# Designing a minibinder against CcmA

The target is cell shape determination protein CcmA from an unclassified Bdellovibrionales bacterium, possibly a single domain of it: MTDYFTLKEECHSIFGQGSKLKGDFFLTGPTHISSIVEGNLTIEDDADICIESVGQFIGTIKCHNIKIYGKFQGTIKASGKVTAYPTATLSGTLFAKDFTFHPGSTINVDGQTYNE

The starting binder has this sequence: SSTLEVTLEGPGISVTFRMDAKQPVVPFRMQDTGSPESAPLLELANRRLREMQRLLARIMKELKKKKKKNQ

Co-folded model of the target and the binder:
Amino acid sequence: MTDYFTLKEECHSIFGQGSKLKGDFFLTGPTHISSIVEGNLTIEDDADICIESVGQFIGTIKCHNIKIYGKFQGTIKASGKVTAYPTATLSGTLFAKDFTFHPGSTINVDGQTYNE
Amino acid sequence: SSTLEVTLEGPGISVTFRMDAKQPVVPFRMQDTGSPESAPLLELANRRLREMQRLLARIMKELKKKKKKNQ
């Protein structure tokens, strides 16, 4: 018989619409931002973070993969991939191994693709 | 320490890649208004970034192999 004490709560952090939040956030598991969030956000595992089309983040995100449908301003430090979708507005500084900017997105970034 | 810059420009989009022989990174600057006219060049820029990242990964892998053998 196998017991599992893994992600008992697959961490699905949702920052709901109509909220404005500011602070330092340390999260695990899939994260969705549907509100205005400002500050420093760290995803401590390899779960995806998504800024939904109505969401906005201002500040610094440290993560693995990030998908952006909404608005981002600041710095992204991704250990994996940054993807900007057609609805996205993206400005600031981006670090990632891989980037995809889909047509339609509004982009004003300095970026750096790297490999360890 | 020379830096080489390559710029791709088109309607609604400008992408500049900087290459520095001393660092295993590819800095770039991208501005895109999101208009339909920028799509072909944006797709080209996406391909170039992926190609450069893949080349960088191969170079770093070969440098790690060389380091191991010299120890």
């Amino acid at each position: 018989m196998t017991d599992y004490f893994t992600l008992k709560e697959e961490c699905h952090s949702i920052f709901g619409q109509g909220s404005k939040l500011k602070g330092d956030f340390f999260l695990t598991g899939p994260t969705h931002i549907s509100s205005i969030v400002e500050g420093n956000l760290t995803i401590e595992d390899d779960a995806d973070i998504c800024i939904e089309s109505v969401g906005q983040f201002i500040g610094t995100i440290k993560c693995h993969n990030i998908k952006i449908y909404g608005k981002f301003q600041g710095t992204i430090k991704a250990s994996g991939k940054v993807t900007a979708y057609p609805t996205a507005t993206l400005s600031g500084t981006l670090f990632a191994k891989d980037f995809t900017f889909h047509p339609g997105s509004t982009i004003n970034v300095d970026g750096q693709t790297y490999n360890e | 320490s020379s830096t080489l810059e390559v710029t791709l420009e088109g309607p609604g989009i400008s992408v500049t890649f900087r290459m520095d022989a001393k660092q295993p990174v590819v800095p770039f600057r991208m501005q895109d208004t999101g208009s339909p006219e920028s799509a072909p060049l944006l797709e080209l820029a996406n391909r170039r970034l992926r190609e450069m990242q893949r080349l960088l990964a191969r170079i770093m892998k070969e440098l790690k192999k060389k380091k191991k053998k010299n120890q």

The site spans the target's strand residues Asp98 to Phe101 and Thr106 to Thr113, with their neighboring loops. The binder's third strand pairs with the target's backbone at Ile107, Val109, Gly111 and Thr113, and its helix lies alongside, over Phe101 and Pro103. The binder has 71 residues, so every higher residue number belongs to the target.

All structures and effects on binding here are computed, judged from predicted models of the interface rather than measured. Each round edits the best binder so far, called the parent.

## The binder's strand and helix

What does Val25Ile/Glu43Lys do to the starting binder? Predicted affinity holds steady, and the parent stays. On the strand, Val25 rests against the target's Gln112 and Tyr114, whereas isoleucine only grazes Gln112 and Thr113. On the helix, lysine meets Pro103 just as glutamate does, suggesting that this contact needs no particular charge.

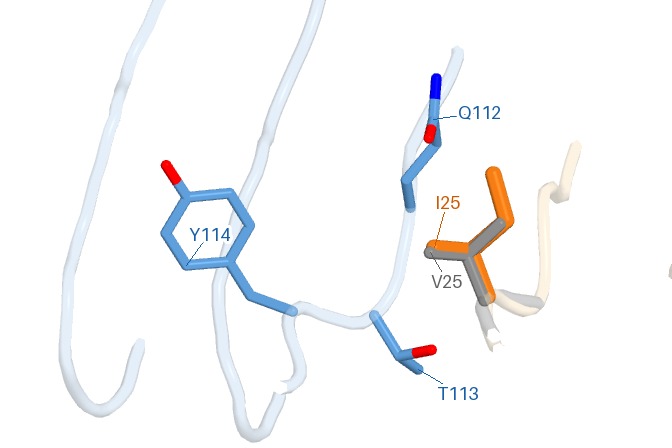
Val25Ile near the target's Gln112, Thr113 and Tyr114, with the old side chain gray, the new one orange and target residues blue. Throughout, dashed lines are the polar contacts of just the one model drawn; a bond that most other predictions lack is treated as absent in the text.

How does Asp32Asn/Gln53Lys fare? Predicted affinity rises, and this variant becomes the parent. At the strand's end, Asn32 keeps the pairing with Ile107 and adds a hydrogen bond to the backbone of Ser105. On the helix, Gln53 simply lies against Thr113, while lysine also forms a salt bridge with Asp98 and hydrogen bonds to the backbone of Lys97 and Tyr114. Both new side chains offer hydrogen-bond donors, and either could explain the gain.

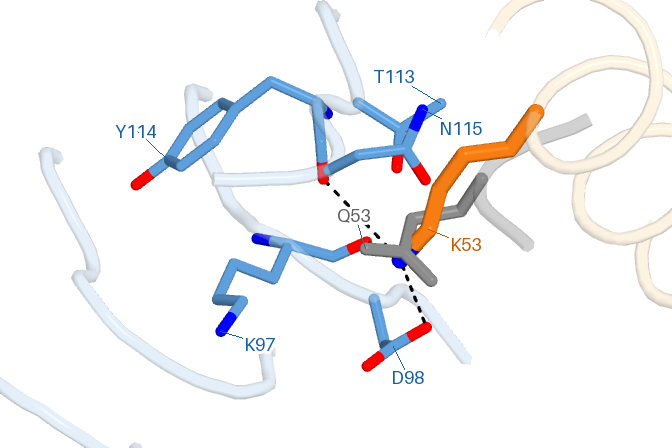
Gln53Lys with the target's Lys97, Asp98, Thr113, Tyr114 and Asn115.

What happens with Asn32Arg/Thr33Asn? The pair is predicted to be severely damaging and is dropped. The parent's Asn32 bonds to Ser105 and Ile107, while Thr33, in the following loop, skims Ser105 and Thr106. The variant cannot be placed reliably on the target. A long arginine may fit poorly here, though the loop edit could also be responsible.

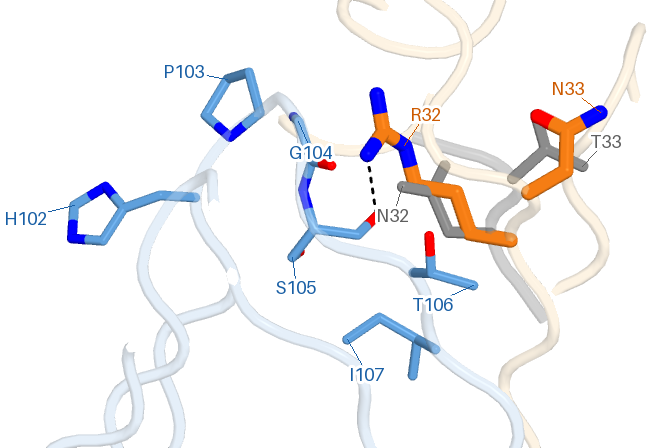
Asn32Arg/Thr33Asn beside the target's residues His102 to Ile107.

And Leu49Val/Arg50Lys, on the helix? This is expected to hurt, so the parent remains. Leu49 reaches both Phe99 and Thr113, but the shorter valine reaches only Phe99. Lys50 gains a salt bridge with Asp98, where arginine merely brushes Phe99 and Thr100. The bridge apparently cannot offset the other changes, which include the binder's Arg29 losing its hold on Val109.

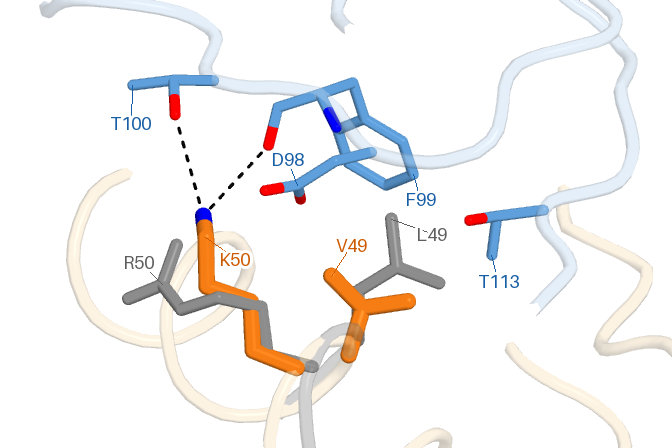
Leu49Val/Arg50Lys with the target's Asp98, Phe99, Thr100 and Thr113.

## Around the binder's Phe28

What is the effect of Phe28Leu/Lys53Glu? It is predicted to destabilize the complex greatly, and neither edit is kept. In the parent, Phe28 extends from the strand to the target's Phe99 and Phe101, and Lys53 pairs with Asp98. The variant has no trustworthy binding geometry. Losing the aromatic ring and putting an acid beside Asp98 are both plausible causes.

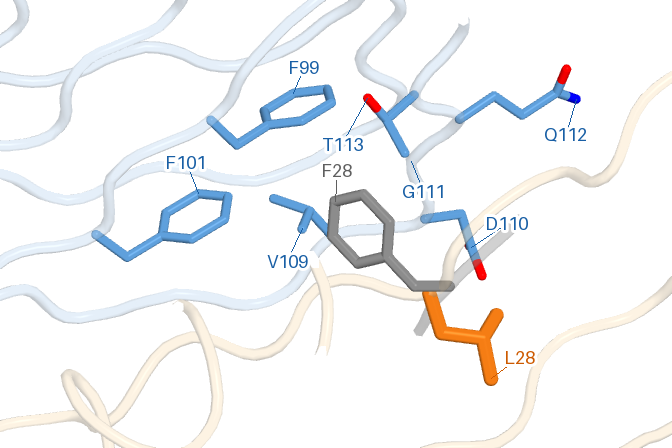
Phe28Leu laid onto the earlier design's pose, near the target's Phe99, Phe101 and Gly111.

How does the binder respond to Pro24Gly/Pro27Ala? The predicted effect is positive, making this the new parent. Both strand positions touch the target only lightly before and after, 24 near Asn115 and 27 near Gly111 and Gln112. Between them, Val25 regains contact with Gln112 and Val26 adds a hydrogen bond to Thr113. Proline restricts the backbone and lacks an amide hydrogen, so removing it may let the strand settle better.

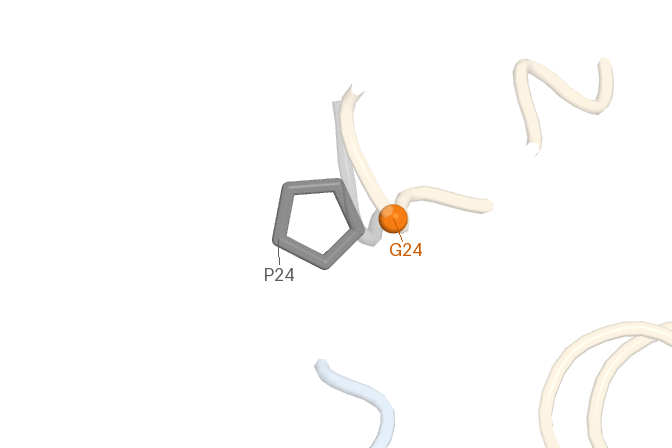
Close-up of Pro24Gly, with no target residue near enough to be drawn.

What comes of Phe28Tyr/Glu43Lys? Predicted affinity falls sharply, and the pair is discarded. Tyrosine hydrogen bonds to the backbone of Leu94 and Asp110 but gives up the ring's contact with Phe101, and the binder's Arg29 loses its salt bridge to Asp110. Lys43 still meets Pro103. Since Lys43 appeared earlier without a predicted penalty, tyrosine is the likelier cause.

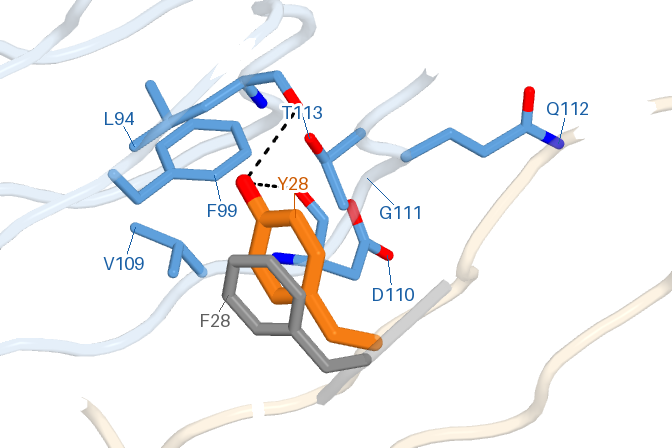
Phe28Tyr with the target's Leu94, Phe99, Asp110 and Gly111.

What about Phe28Tyr/Lys53Leu? This is expected to hurt badly, leaving the parent in place. Tyr28 again bonds to Leu94 and leaves Phe101, and the Arg29 salt bridge again disappears, suggesting that the hydroxyl draws the ring out of position. Leu53 touches Asp98 but cannot supply lysine's charge or hydrogen bonds. A new bridge from the binder's Arg50 to Asp98 does not make up for this.

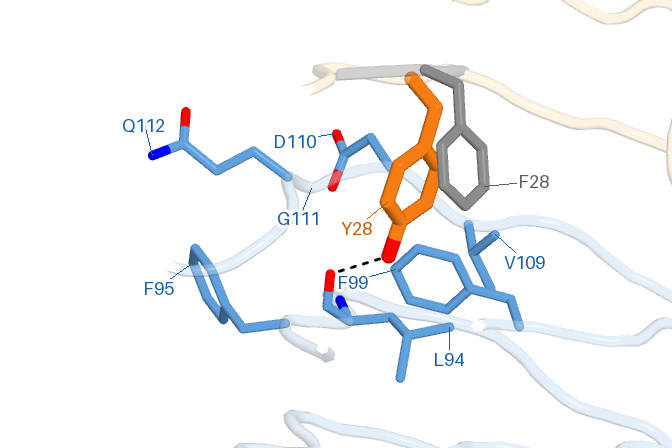
Phe28Tyr with the target's Leu94, Phe95, Phe99 and Val109.

## The helix face and the strand beside it

Where does Leu49Gly/Leu56Ile lead? The predicted effect is strongly negative, and the edits are set aside. Leu49 covers Phe99 and Thr113, and Leu56 lies against Asn115, but neither replacement keeps a lasting contact. The binder's Lys53 also lets go of Lys97 and Asp98. Glycine removes a hydrophobic side chain and tends to weaken helices, which may loosen this whole stretch.

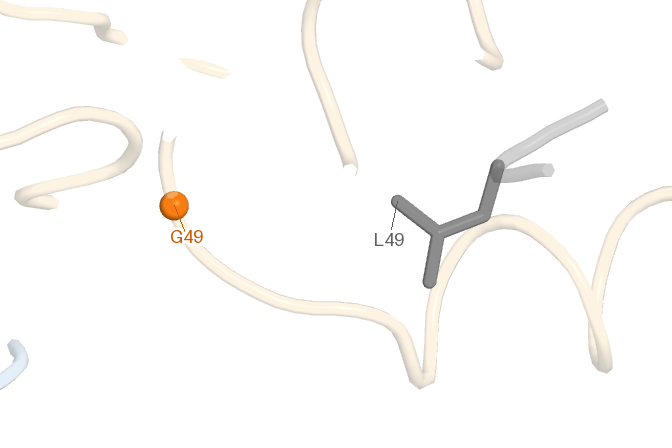
Leu49Gly, with the old binder laid onto the new pose and no target residue near enough to be drawn.

How does Val26Phe/Leu42Asp turn out? It is predicted to be highly damaging and goes no further. The parent's Val26 pairs with Thr113, and its helix residue Leu42 sits against Phe101. No dependable pose emerges for the variant. A bulky ring could disturb the strand pairing, while aspartate is a poor partner for an aromatic surface.

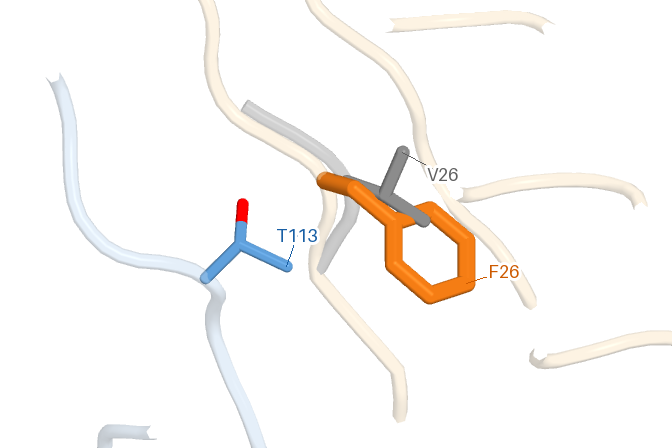
Val26Phe beside the target's Thr113.

What follows from Glu43Leu/Arg50Glu? The pair is predicted to be advantageous and gives the next parent. Leu43 keeps the contact with Pro103, whose nonpolar ring plausibly suits leucine. Arg50 only brushes Thr100, whereas Glu50 sits near the like-charged Asp98, which does not explain a gain. Elsewhere, the binder's Ala27 settles against Gln112, Thr33 bonds to Thr106, and Lys53 touches Thr113. Neither edit can be credited alone.

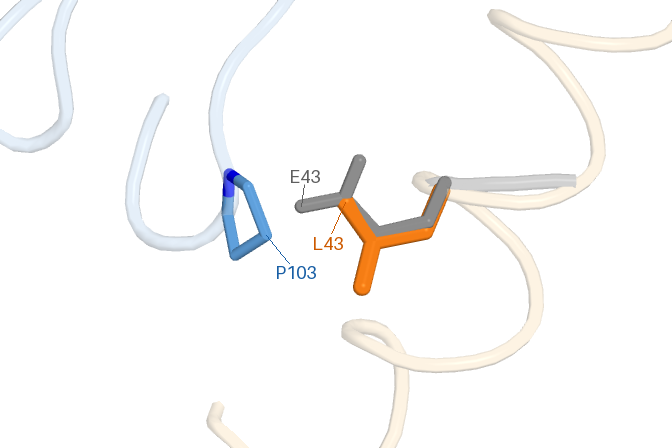
Glu43Leu beside the target's Pro103.

What does Leu42Ser/Leu49Ile bring? Predicted affinity falls steeply, so both leucines stay. In the parent they cover Phe101 and Phe99 respectively, but the variant's placement is too uncertain to show contacts. Serine is small and polar, and isoleucine branches close to the helix backbone, so either might spoil the fit against these rings.

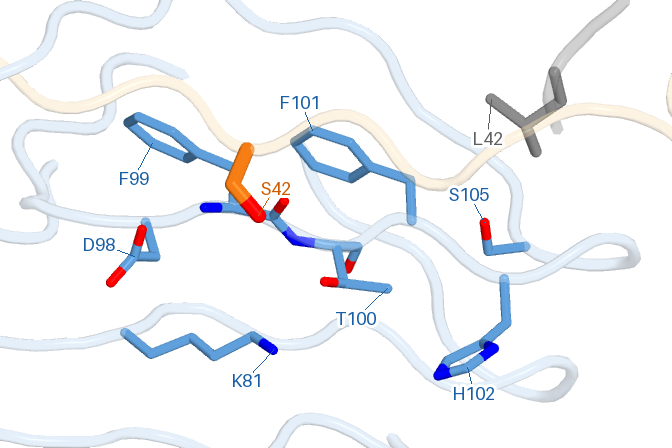
Leu42Ser laid onto the earlier design's pose, near the target's Phe99, Thr100, Phe101 and His102.

How does Asn32Asp/Lys53Arg compare with the parent? It is predicted to destabilize the complex and is not adopted. Arginine reproduces lysine's contacts with Lys97, Asp98 and Thr113. Aspartate keeps the pairing with Ile107 but loses the hydrogen bond to Ser105, and the binder's Gly34 loses its own bond there. This points toward the value of asparagine's amide, without ruling out a cost from arginine.

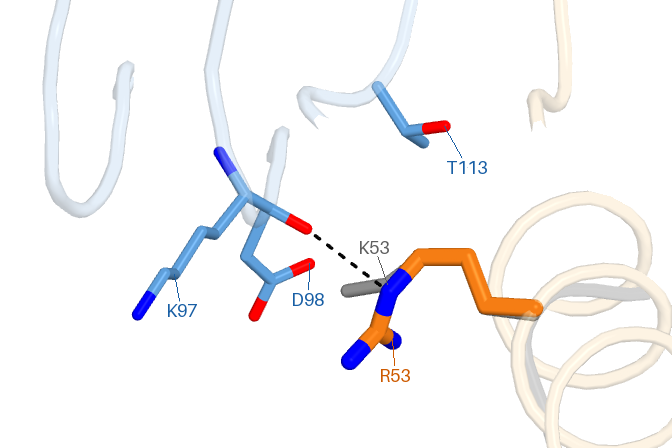
Lys53Arg with the target's Lys97, Asp98 and Thr113.

What results from Gly24Leu/Leu43Trp? The predicted effect is negative, and the parent is unchanged. Leu24 grazes Asn115 much as glycine does. Trp43 keeps Pro103 and also reaches His102, so the contacts do not account for the decline.

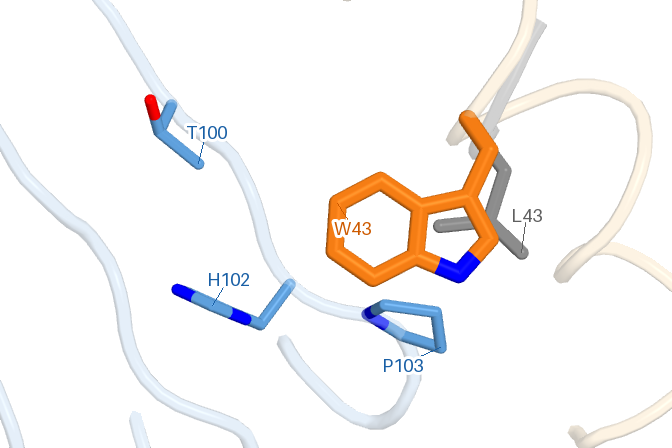
Leu43Trp with the target's Thr100, His102 and Pro103.

## Along the paired strands

What does Met30Leu/Leu44Glu do? It is predicted to be tolerated, with no real gain, so the parent stands. Like methionine, Leu30 nestles against Phe101 and Ile107 and pairs with the backbone of Val109. Helix position 44 has no persistent target contact as either leucine or glutamate.

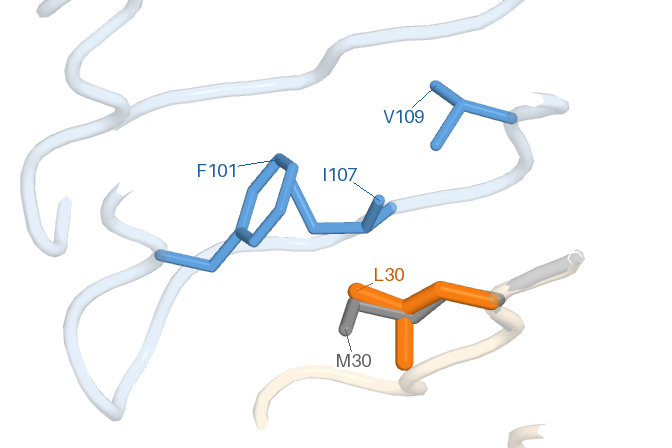
Met30Leu with the target's Phe101, Ile107 and Val109.

And Thr3Val/Val25Thr? Predicted affinity stays about level, and neither edit carries forward. Position 3, on the first strand, is off the interface before and after. Thr25, similar to valine in shape, keeps the contact with Gln112 and also touches Asn115.

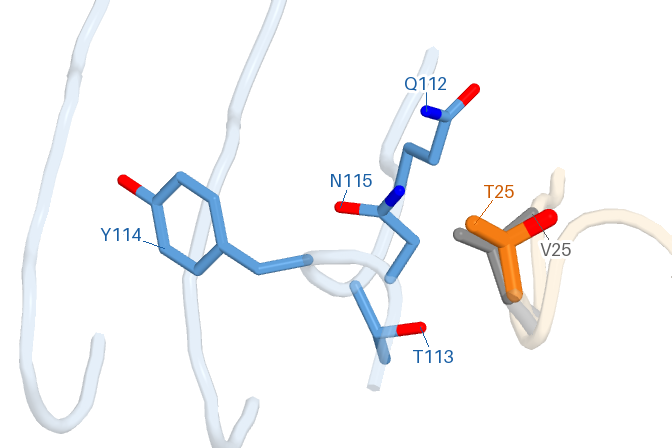
Val25Thr with the target's Gln112, Thr113, Tyr114 and Asn115.

How does Val25Glu/Ala27Ser fare? These edits are expected to hurt and are left behind. Both positions still lie against Gln112, and Glu25 even adds a hydrogen bond to it, so the contacts give no clear reason. Valine, isoleucine and threonine all branch near the backbone and favor strands, a property that glutamate lacks and that may matter here.

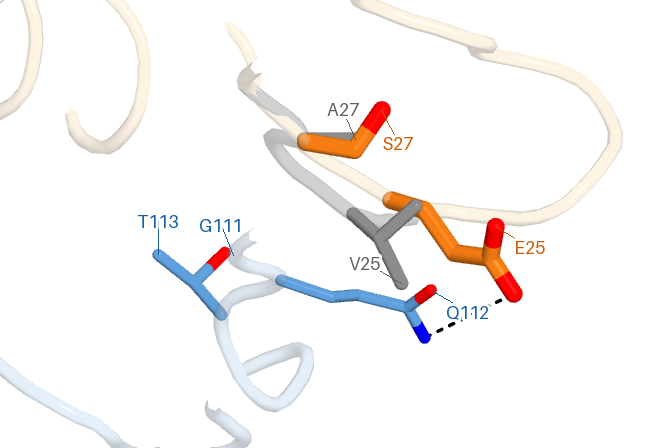
Val25Glu/Ala27Ser with the target's Gly111, Gln112 and Thr113.

What happens with Met30Leu/Leu63Asp? The predicted effect is neutral, and the parent is retained. Leu30 again preserves methionine's contacts with Phe101, Ile107 and Val109, suggesting that either hydrophobic side chain serves. Position 63, far along the helix, makes no stable target contact in either form.

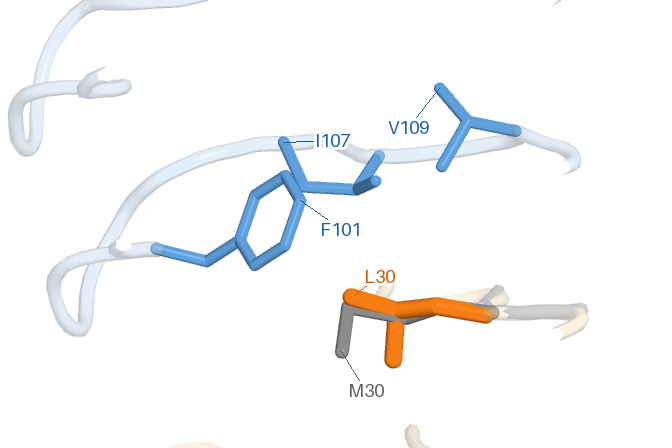
Met30Leu beside the target's Phe101, Ile107 and Val109.

## What the target wants from a binder

The best design carries Pro24Gly/Pro27Ala/Asp32Asn/Glu43Leu/Arg50Glu/Gln53Lys. Its interface is modelled with confidence, and its predicted binding is far better than that of the starting binder.

Its sequence is: SSTLEVTLEGPGISVTFRMDAKQGVVAFRMQNTGSPESAPLLLLANRRLEEMKRLLARIMKELKKKKKKNQ

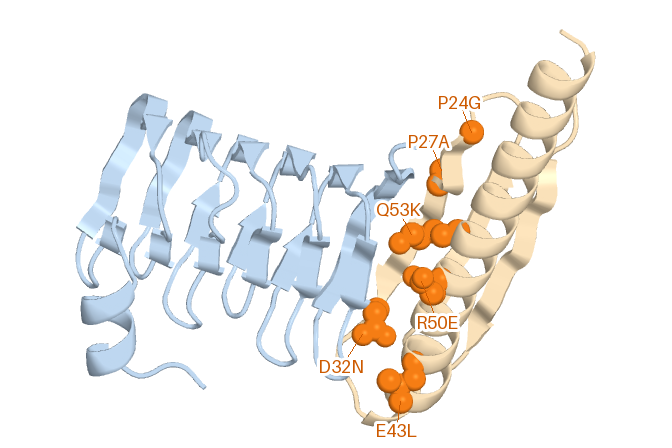
The whole final complex, with the target pale blue, the binder pale orange and side chains that differ from the start as orange spheres.

Because the edits come in pairs, preferences at single positions are inferences. The predictions favor a proline-free binder strand that pairs with the target through positions 26, 28, 30 and 32, with Arg29 reaching Asn108 and Asp110. Position 25 appears to suit valine, isoleucine or threonine.

Over the target's Phe99, Phe101 and Ile107, they favor a hydrophobic cover: phenylalanine at 28, methionine or leucine at 30, and leucines at 42 and 49. The best design also sets Leu43 against Pro103. At the edges, they favor Asn32 bonding to Ser105 and Lys53 engaging Lys97 and Asp98, while a positive charge at 50 seems unnecessary.

The predictions argue against tyrosine or leucine at 28, polar replacements for Leu42, smaller or differently branched residues at 49, a charge at 32, loss of the positive charge at 53, and added bulk at 26. Extra hydrogen bonds and salt bridges do not by themselves raise predicted affinity, especially when the hydrophobic cover is disturbed.